A minibinder against a DUF1573 domain-containing protein

The binder covered a surface of strands and loops on a DUF1573 domain-containing protein from a Bacteroidota bacterium, where hydrophobic side chains and exposed backbone lay among charged, mostly basic, residues.

Target: MKSRLFALALFLLSLCEINAQAKFVVKDSKKNFGFVKKGEVVKIEYEITNEGNEPLVITGAEISCSCTKVEYSPQPISPGKTIKFYILFDTKTVYDRQDRTLEVLSNDPKGPKTLRYKGIILDKN

Starting binder: GLEVVIYFENGGWYLYFRLGKRERRARISPDLAAKIAMFLADMDDESDEEIFRNLEKAVEFYEENQ

The two are predicted to dock like this:
């Protein structure tokens, strides 16, 4: 008698835990910014949707080049909502074909998400 | 639709491109020809208009710096 109620309670608790997650989804994770003149700062736009059922919190980005920064609203993203996320790419010290990635950190239990940006720098010969 | 041709003629490289009634033909360097080829190979979901404007930008930049 008590074991059936206890098992039902444990089962119901496990169902709640399985469904309680933030989910970082990017529509197009790969962007081509085209031709840019060396020295320009390229602003590359991504759309991020929280497809989970908990608020999605972006906690930062892992970036390996000082040429790149990110810009986004620090507010938690409600379930089902879409926001803009920007990569700001300074082309002052880079050349030719660019093909770069960075990792966006969040509370999504699936871990960081990769964004890719590519294009070609025009420089004087 | 968009037409793009990179060709070698009379000792030089040329770019021809056209979208509807807008067209351009320009003498280009071997370096710019290679960059245009890489740009076109890297295209995925870009519209014909976006590609056309990028080609204009590349040619204009090249011509300004001759």
């Amino acid at each position: 008698m008590k074991s059936r109620l206890f098992a039902l309670a444990l089962f119901l608790l496990s169902l709640c835990e399985i469904n309680a997650q933030a989910k970082f989804v990017v529509k197009d994770s790969k962007k081509n910014f085209g031709f840019v003149k060396k020295g320009e700062v390229v602003k590359i736009e991504y759309e991020i949707t929280n497809e989970g059922n908990e608020p999605l919190v972006i906690t930062g980005a892992e970036i390996s080049c000082s040429c790149t920064k990110v810009e986004y609203s620090p507010q938690p993203i409600s379930p089902g909502k879409t926001i803009k996320f920007y990569i700001l790419f300074d082309t002052k010290t880079v050349y030719d074909r660019q093909d770069r990635t960075l990792e966006v950190l969040s509370n999504d239990p699936k871990g960081p998400k990769t964004l890719r940006y590519k294009g070609i720098i025009l420089d004087k010969n | 639709g968009l037409e793009v041709v990179i060709y070698f003629e009379n000792g030089g490289w040329y770019l021809y491109f056209r979208l509807g009634k807008r067209e351009r033909r320009a003498r280009i360097s071997p370096d710019l020809a290679a960059k245009i080829a890489m740009f076109l190979a890297d295209m995925d979901d870009e519209s014909d208009e976006e590609i056309f404007r990028n080609l204009e930008k590349a040619v204009e930049f090249y011509e300004e710096n001759q």

All structures were computed rather than measured, and every verdict on binding is a prediction drawn from a modelled interface.

Initially, the binder's first helix set Lys35, Met38 and Phe39 against target Asp96, Arg97, Ile120, Gly34 and Phe35. An acidic binder loop faced target Lys30, Asn32 and Lys118, and the second helix ran from target Phe35 to Lys124. Each candidate was made from, and compared with, the best design so far, called the template. All changes refer to the binder.

1. Combining p.Met38Arg, p.Asp44Trp, p.Asn54Lys and p.Phe61Asn gave a far poorer predicted binder. It could not be placed reliably on the target. Binder Met38 had rested on target Arg97, so arginine may have brought repulsion, while asparagine removed the ring that had covered target Lys37, Leu122 and Asp123.

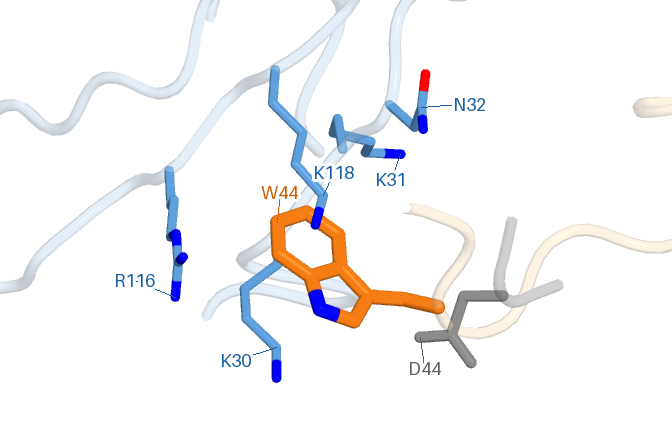
The p.Asp44Trp change, with the old side chain gray and the new one orange, beside target Lys30, Arg116 and Lys118 in blue. Only one of the repeated predictions is pictured each time, with dashes for its possible hydrogen bonds; a bond that most other predictions lack is treated as absent in the text.

2. The candidate with p.Asp31Ser, p.Lys35Arg and p.Phe39Ile was a much poorer predicted binder. Its orientation was uncertain. Binder Lys35 had paired with target Asp96, lain against Ile120 and hydrogen-bonded to the Ile121 backbone. Arginine keeps the charge but may not fit that geometry, and isoleucine may not replace a flat ring over target Gly34 and Phe35.

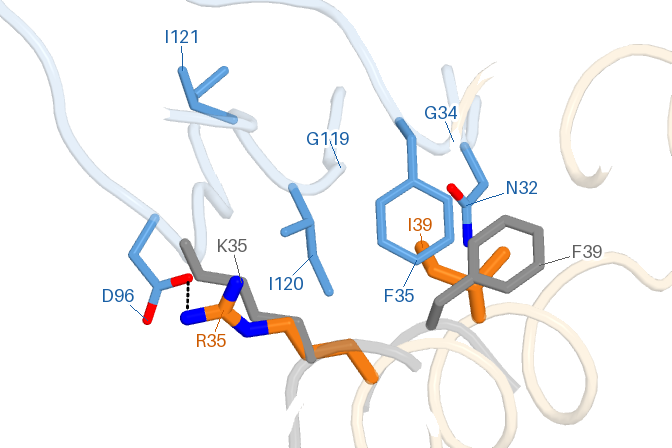
The p.Lys35Arg and p.Phe39Ile changes with target Gly34, Phe35, Asp96 and Ile121.

3. Together, p.Asp31Ser, p.Ile36Thr, p.Glu46Lys and p.Phe61Leu made a far poorer predicted binder. No dependable complex emerged. Binder Glu46 had touched target Asn32 near several basic residues, where lysine may have been unwelcome, and leucine offered less surface to target Lys37 and Leu122.

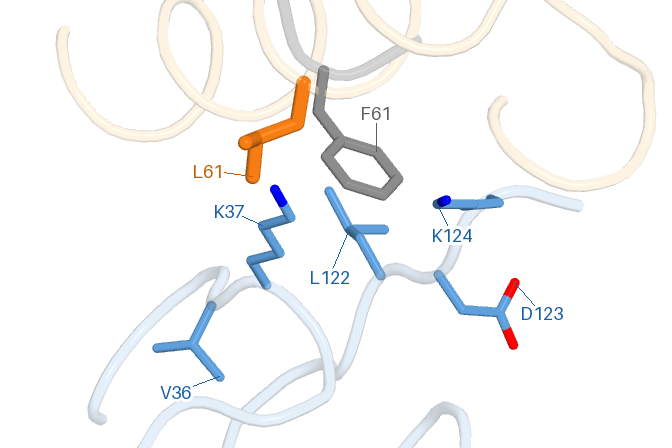
The p.Phe61Leu change with target Lys37, Leu122 and Asp123.

4. With p.Leu32Ala, p.Met38Ile and p.Asp44Trp, predicted binding was about the same, and the template stayed. Binder Trp44 exchanged a salt bridge to target Lys30 for packing against Lys30, Lys31, Arg116 and Lys118. Binder Ile38 added contact with target Ile120, but binder Asp42 lost its backbone hydrogen bond to target Asn32. Gains and losses plausibly cancelled.

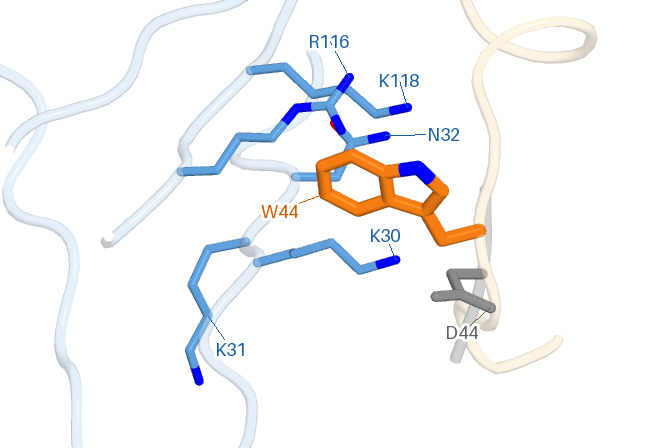
The p.Asp44Trp change with target Lys30, Lys31, Arg116 and Lys118.

5. Introducing p.Glu23Arg, p.Phe39Tyr and p.Phe61Trp produced a comparable predicted binder, which was not retained. Both larger rings kept the old partners, with binder Tyr39 also reaching target Asn32 and binder Trp61 reaching target Lys124. Lost hydrogen bonds to target Asn32 and Phe35 may have offset this. Binder position 23 made no lasting contact.

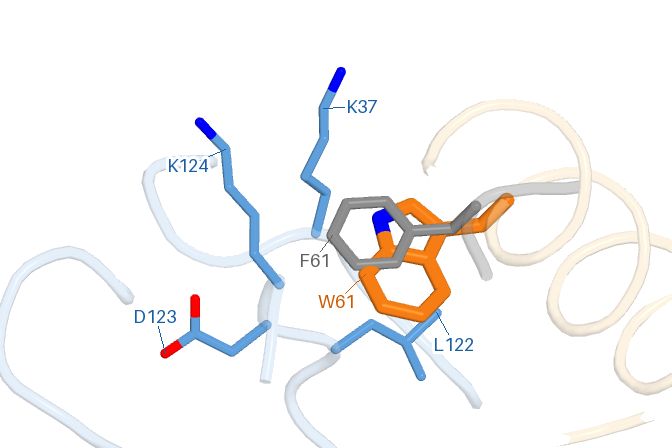
The p.Phe61Trp change with target Lys37, Leu122 and Lys124.

6. The changes p.Asn10Gly, p.Asp31Asn and p.Asn54Gln gave a better predicted binder, which became the template. Binder Gln54, longer by a methylene, kept the hydrogen bond to the backbone of target Phe35 and also reached Gly34. Binder Asn31 settled against target Asn125, and binder Lys35 gained a salt bridge to target Asp123. Either region could have helped, as could an indirect effect of binder Gly10, which lay outside the interface.

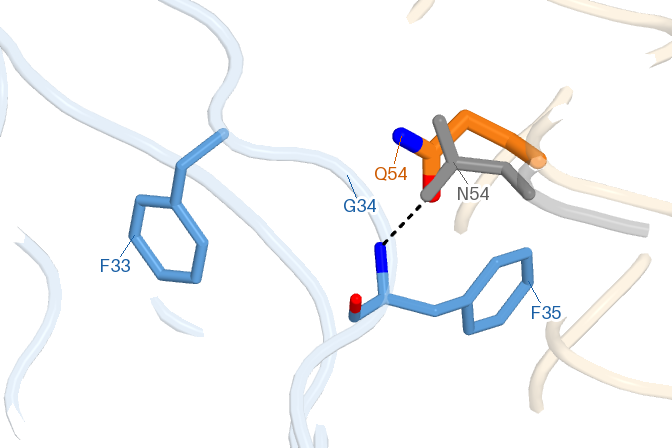
The p.Asn54Gln change with target Phe33, Gly34 and Phe35.

7. Carrying p.Asn31Ser, p.Asp42Glu, p.Glu46Leu and p.Phe61Trp, this candidate was a poorer predicted binder. Binder Glu42 preserved the salt bridge to target Arg97 but no longer packed against Lys118. Binder Ser31 lost target Asn125, and binder Lys35 lost its packing against target Asp96. Binder Leu46 and Trp61 kept the existing partners, making them less likely causes.

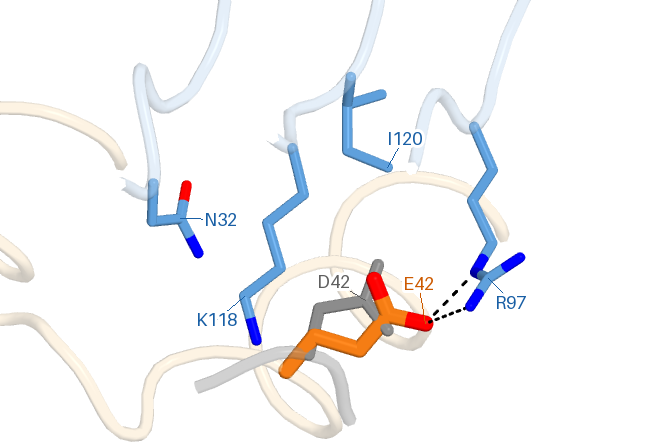
The p.Asp42Glu change with target Asn32, Arg97 and Lys118.

8. The set p.Asn31Gln, p.Phe39Met, p.Asp42Lys and p.Lys57Met yielded a far poorer predicted binder. Its placement was unresolved. Lysine probably turned the attraction between binder Asp42 and target Arg97 into repulsion, and a methionine side chain could not supply the hydrogen bond from binder Lys57 to the backbone of target Phe35.

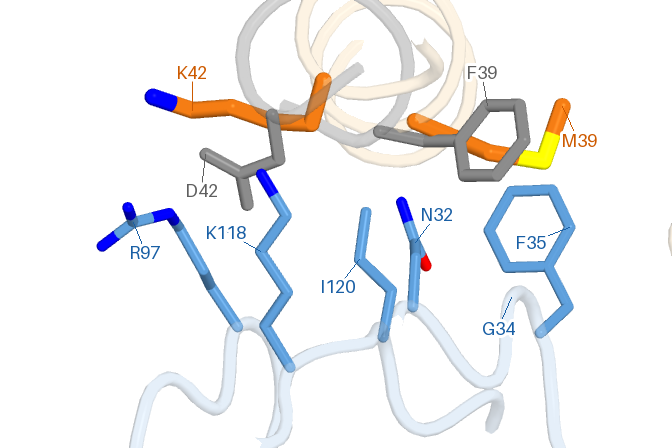
The p.Asp42Lys and p.Phe39Met changes with target Phe35, Arg97 and Lys118.

9. With p.Lys35Leu, p.Phe39Ala, p.Asp42Arg and p.Phe61Tyr, the design became a much poorer predicted binder. Its new contacts could not be trusted. The changes removed the charge partners of target Asp96, Asp123 and Arg97, along with the ring on target Phe35, and any of these losses might have mattered.

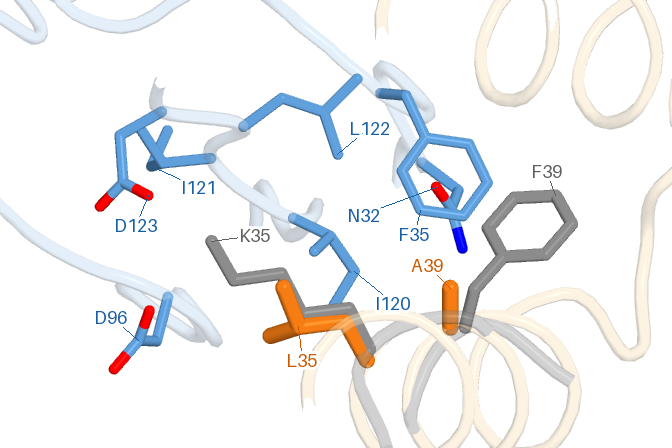
The p.Lys35Leu and p.Phe39Ala changes, laid onto the template's pose, with target Phe35, Asp96 and Asp123.

10. Combining p.Lys35Arg, p.Glu46Trp and p.Gln54Tyr made a far poorer predicted binder. No convincing arrangement was found. Arginine may again have fitted badly between target Asp96 and Ile121, although a bulky tyrosine could equally have disrupted the hydrogen bond to target Phe35.

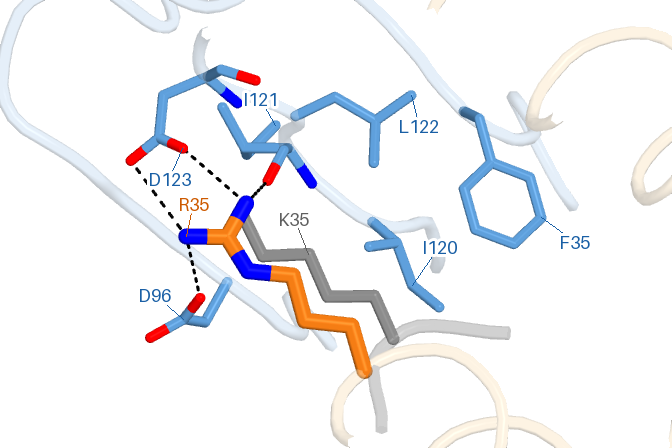
The p.Lys35Arg change with target Asp96, Ile120, Ile121 and Asp123.

11. The candidate bearing p.Leu32Val, p.Lys35Leu, p.Gln54Asn and p.Phe61Thr was a much poorer predicted binder. It had no well-defined position on the target. Leucine can mimic lysine's hydrocarbon stem but not its polar bonds to target Asp96, Asp123 and Ile121, and threonine was probably too small to cover target Leu122.

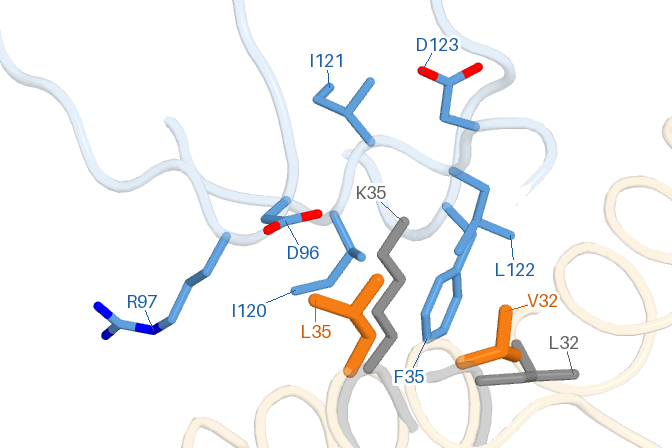
The p.Lys35Leu and p.Leu32Val changes with target Asp96, Ile121 and Leu122.

12. Applying p.Leu32Val, p.Phe39Val, p.Ala58Val and p.Phe61Leu gave a far poorer predicted binder. The complex was too uncertain to inspect. Every replacement was hydrophobic, which suggested that the surface around target Phe35 and Leu122 needed a particular shape, perhaps aromatic rings, as well as nonpolar character.

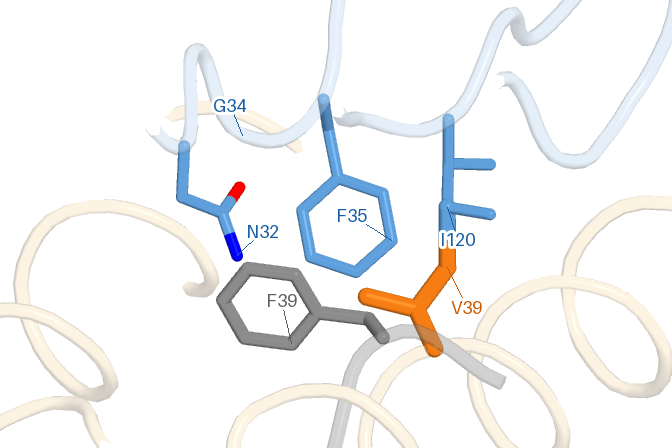
The p.Phe39Val change with target Gly34, Phe35 and Ile120.

13. Together, p.Met43Ser, p.Asp45Glu, p.Glu46Leu and p.Phe61Trp made a better predicted binder, and all passed into the template. Binder Asp45 had lacked a stable partner, whereas the longer Glu45 formed salt bridges to target Lys30 and Lys118 and touched Asn32. Binder Asp42 also paired with target Lys118 and regained its backbone bond to Asn32, despite nearing the like-charged Asp99. Binder Trp61 extended to target Lys124. Candidate 7 had shared the leucine and tryptophan, and binder Ser43 only grazed the target, so the glutamate seemed the likeliest contributor, though it was not tested alone.

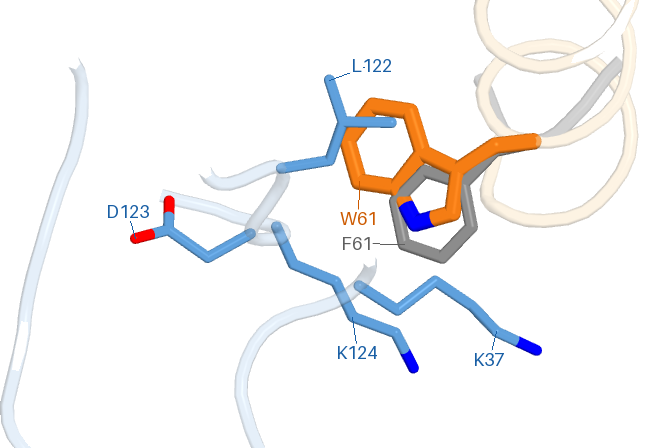
The p.Phe61Trp change with target Lys37, Leu122, Asp123 and Lys124.

14. The changes p.Glu45Lys, p.Lys57Glu and p.Ala58Val produced a far poorer predicted binder. Both charge-reversed residues disengaged, costing the salt bridges from binder position 45 to target Lys30 and Lys118 and a hydrogen bond to target Phe35. New packing of binder Val58 against target Leu122 apparently could not compensate.

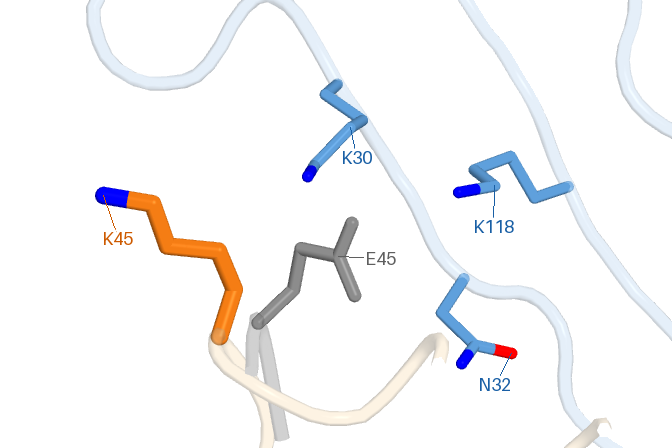
The p.Glu45Lys change with target Lys30, Asn32 and Lys118.

15. With p.Ser43Gly, p.Glu45Phe and p.Asn65His, the candidate was a poorer predicted binder. Binder Phe45 lay against target Lys30, Asn32 and Lys118 without salt bridges, suggesting that packing did not replace charge there. Binder His65 also lost contact with target Lys124, so the cause may have been shared.

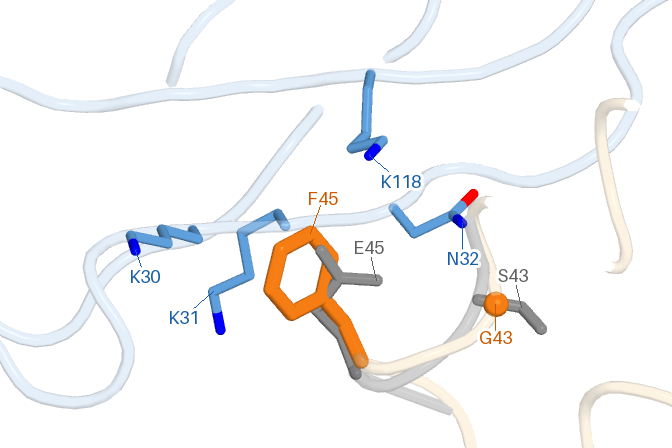
The p.Glu45Phe and p.Ser43Gly changes with target Lys30, Asn32 and Lys118.

16. Introducing p.Lys35Ala, p.Met38Asn, p.Gln54Met and p.Ala58Lys gave a much poorer predicted binder. No reliable binding mode remained. Side chains that had hydrogen-bonded to the backbone of target Ile121 and Phe35 were gone, and lysine may have crowded the spot where binder Ala58 had met target Phe35.

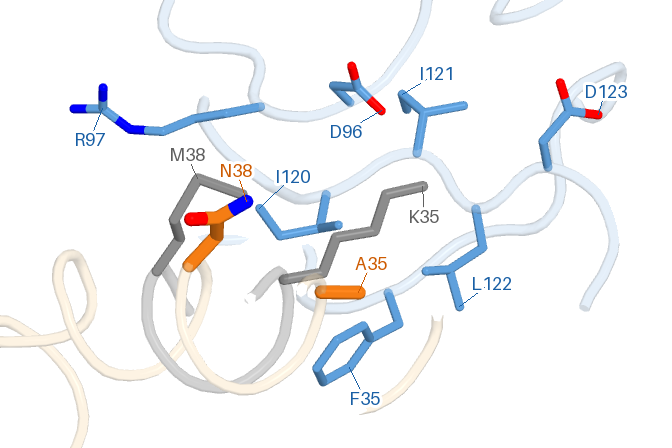
The p.Lys35Ala and p.Met38Asn changes with target Asp96, Arg97 and Ile121.

17. The set p.Val5Phe, p.Asn31Asp, p.Ser43Met and p.Glu45Asp yielded a poorer predicted binder. Binder Asp45 kept the charge but merely brushed target Lys30, which suggested that reach mattered, even though binder Asp44 picked up a salt bridge to target Lys118. The other changed residues made little or no contact, leaving their roles unexplained.

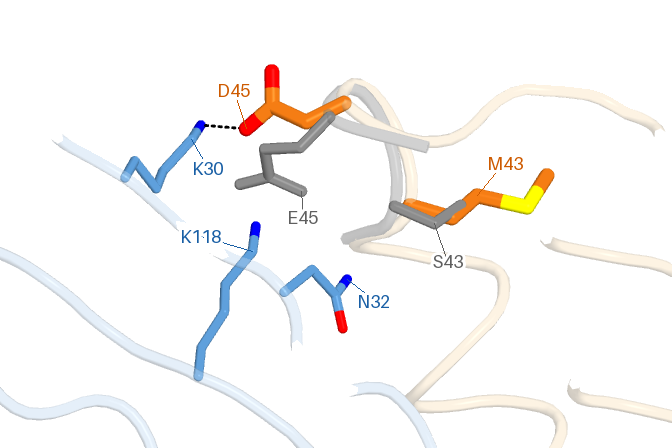
The p.Glu45Asp and p.Ser43Met changes with target Lys30, Asn32 and Lys118.

Candidate 13 was the best overall, a better predicted binder than the starting design, with a confidently modelled interface. It carried p.Asn10Gly, p.Asp31Asn, p.Met43Ser, p.Asp45Glu, p.Glu46Leu, p.Asn54Gln and p.Phe61Trp.

Final binder: GLEVVIYFEGGGWYLYFRLGKRERRARISPNLAAKIAMFLADSDELSDEEIFRQLEKAVEWYEENQ

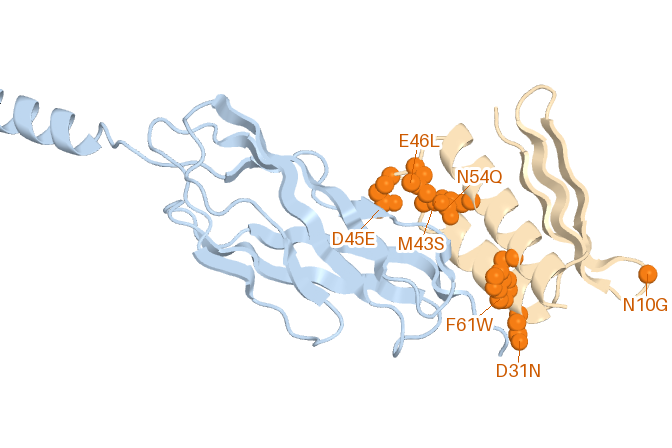
The whole final complex, with the target pale blue, the binder pale orange and side chains that differ from the start as orange spheres.

Because changes always came in groups, the preferences at single positions are inferences. On the binder's first helix, the predictions favored Lys35, joining target Asp96 and the Ile121 backbone, a hydrophobic residue at 38 against target Arg97, and an aromatic ring at 39 over target Gly34 and Phe35. In the binder's loop, they favored Asp42 beside target Arg97 and a glutamate at 45, long enough to reach target Lys30 and Lys118. On the second helix, they favored the hydrogen-bond donors Gln54 and Lys57 for the backbone of target Phe35, a small residue at 58, and phenylalanine or tryptophan at 61 over target Lys37 and Leu122. They disfavored designs that replaced binder Lys35, put positive charge in the acidic loop, or traded either aromatic ring for a nonaromatic side chain.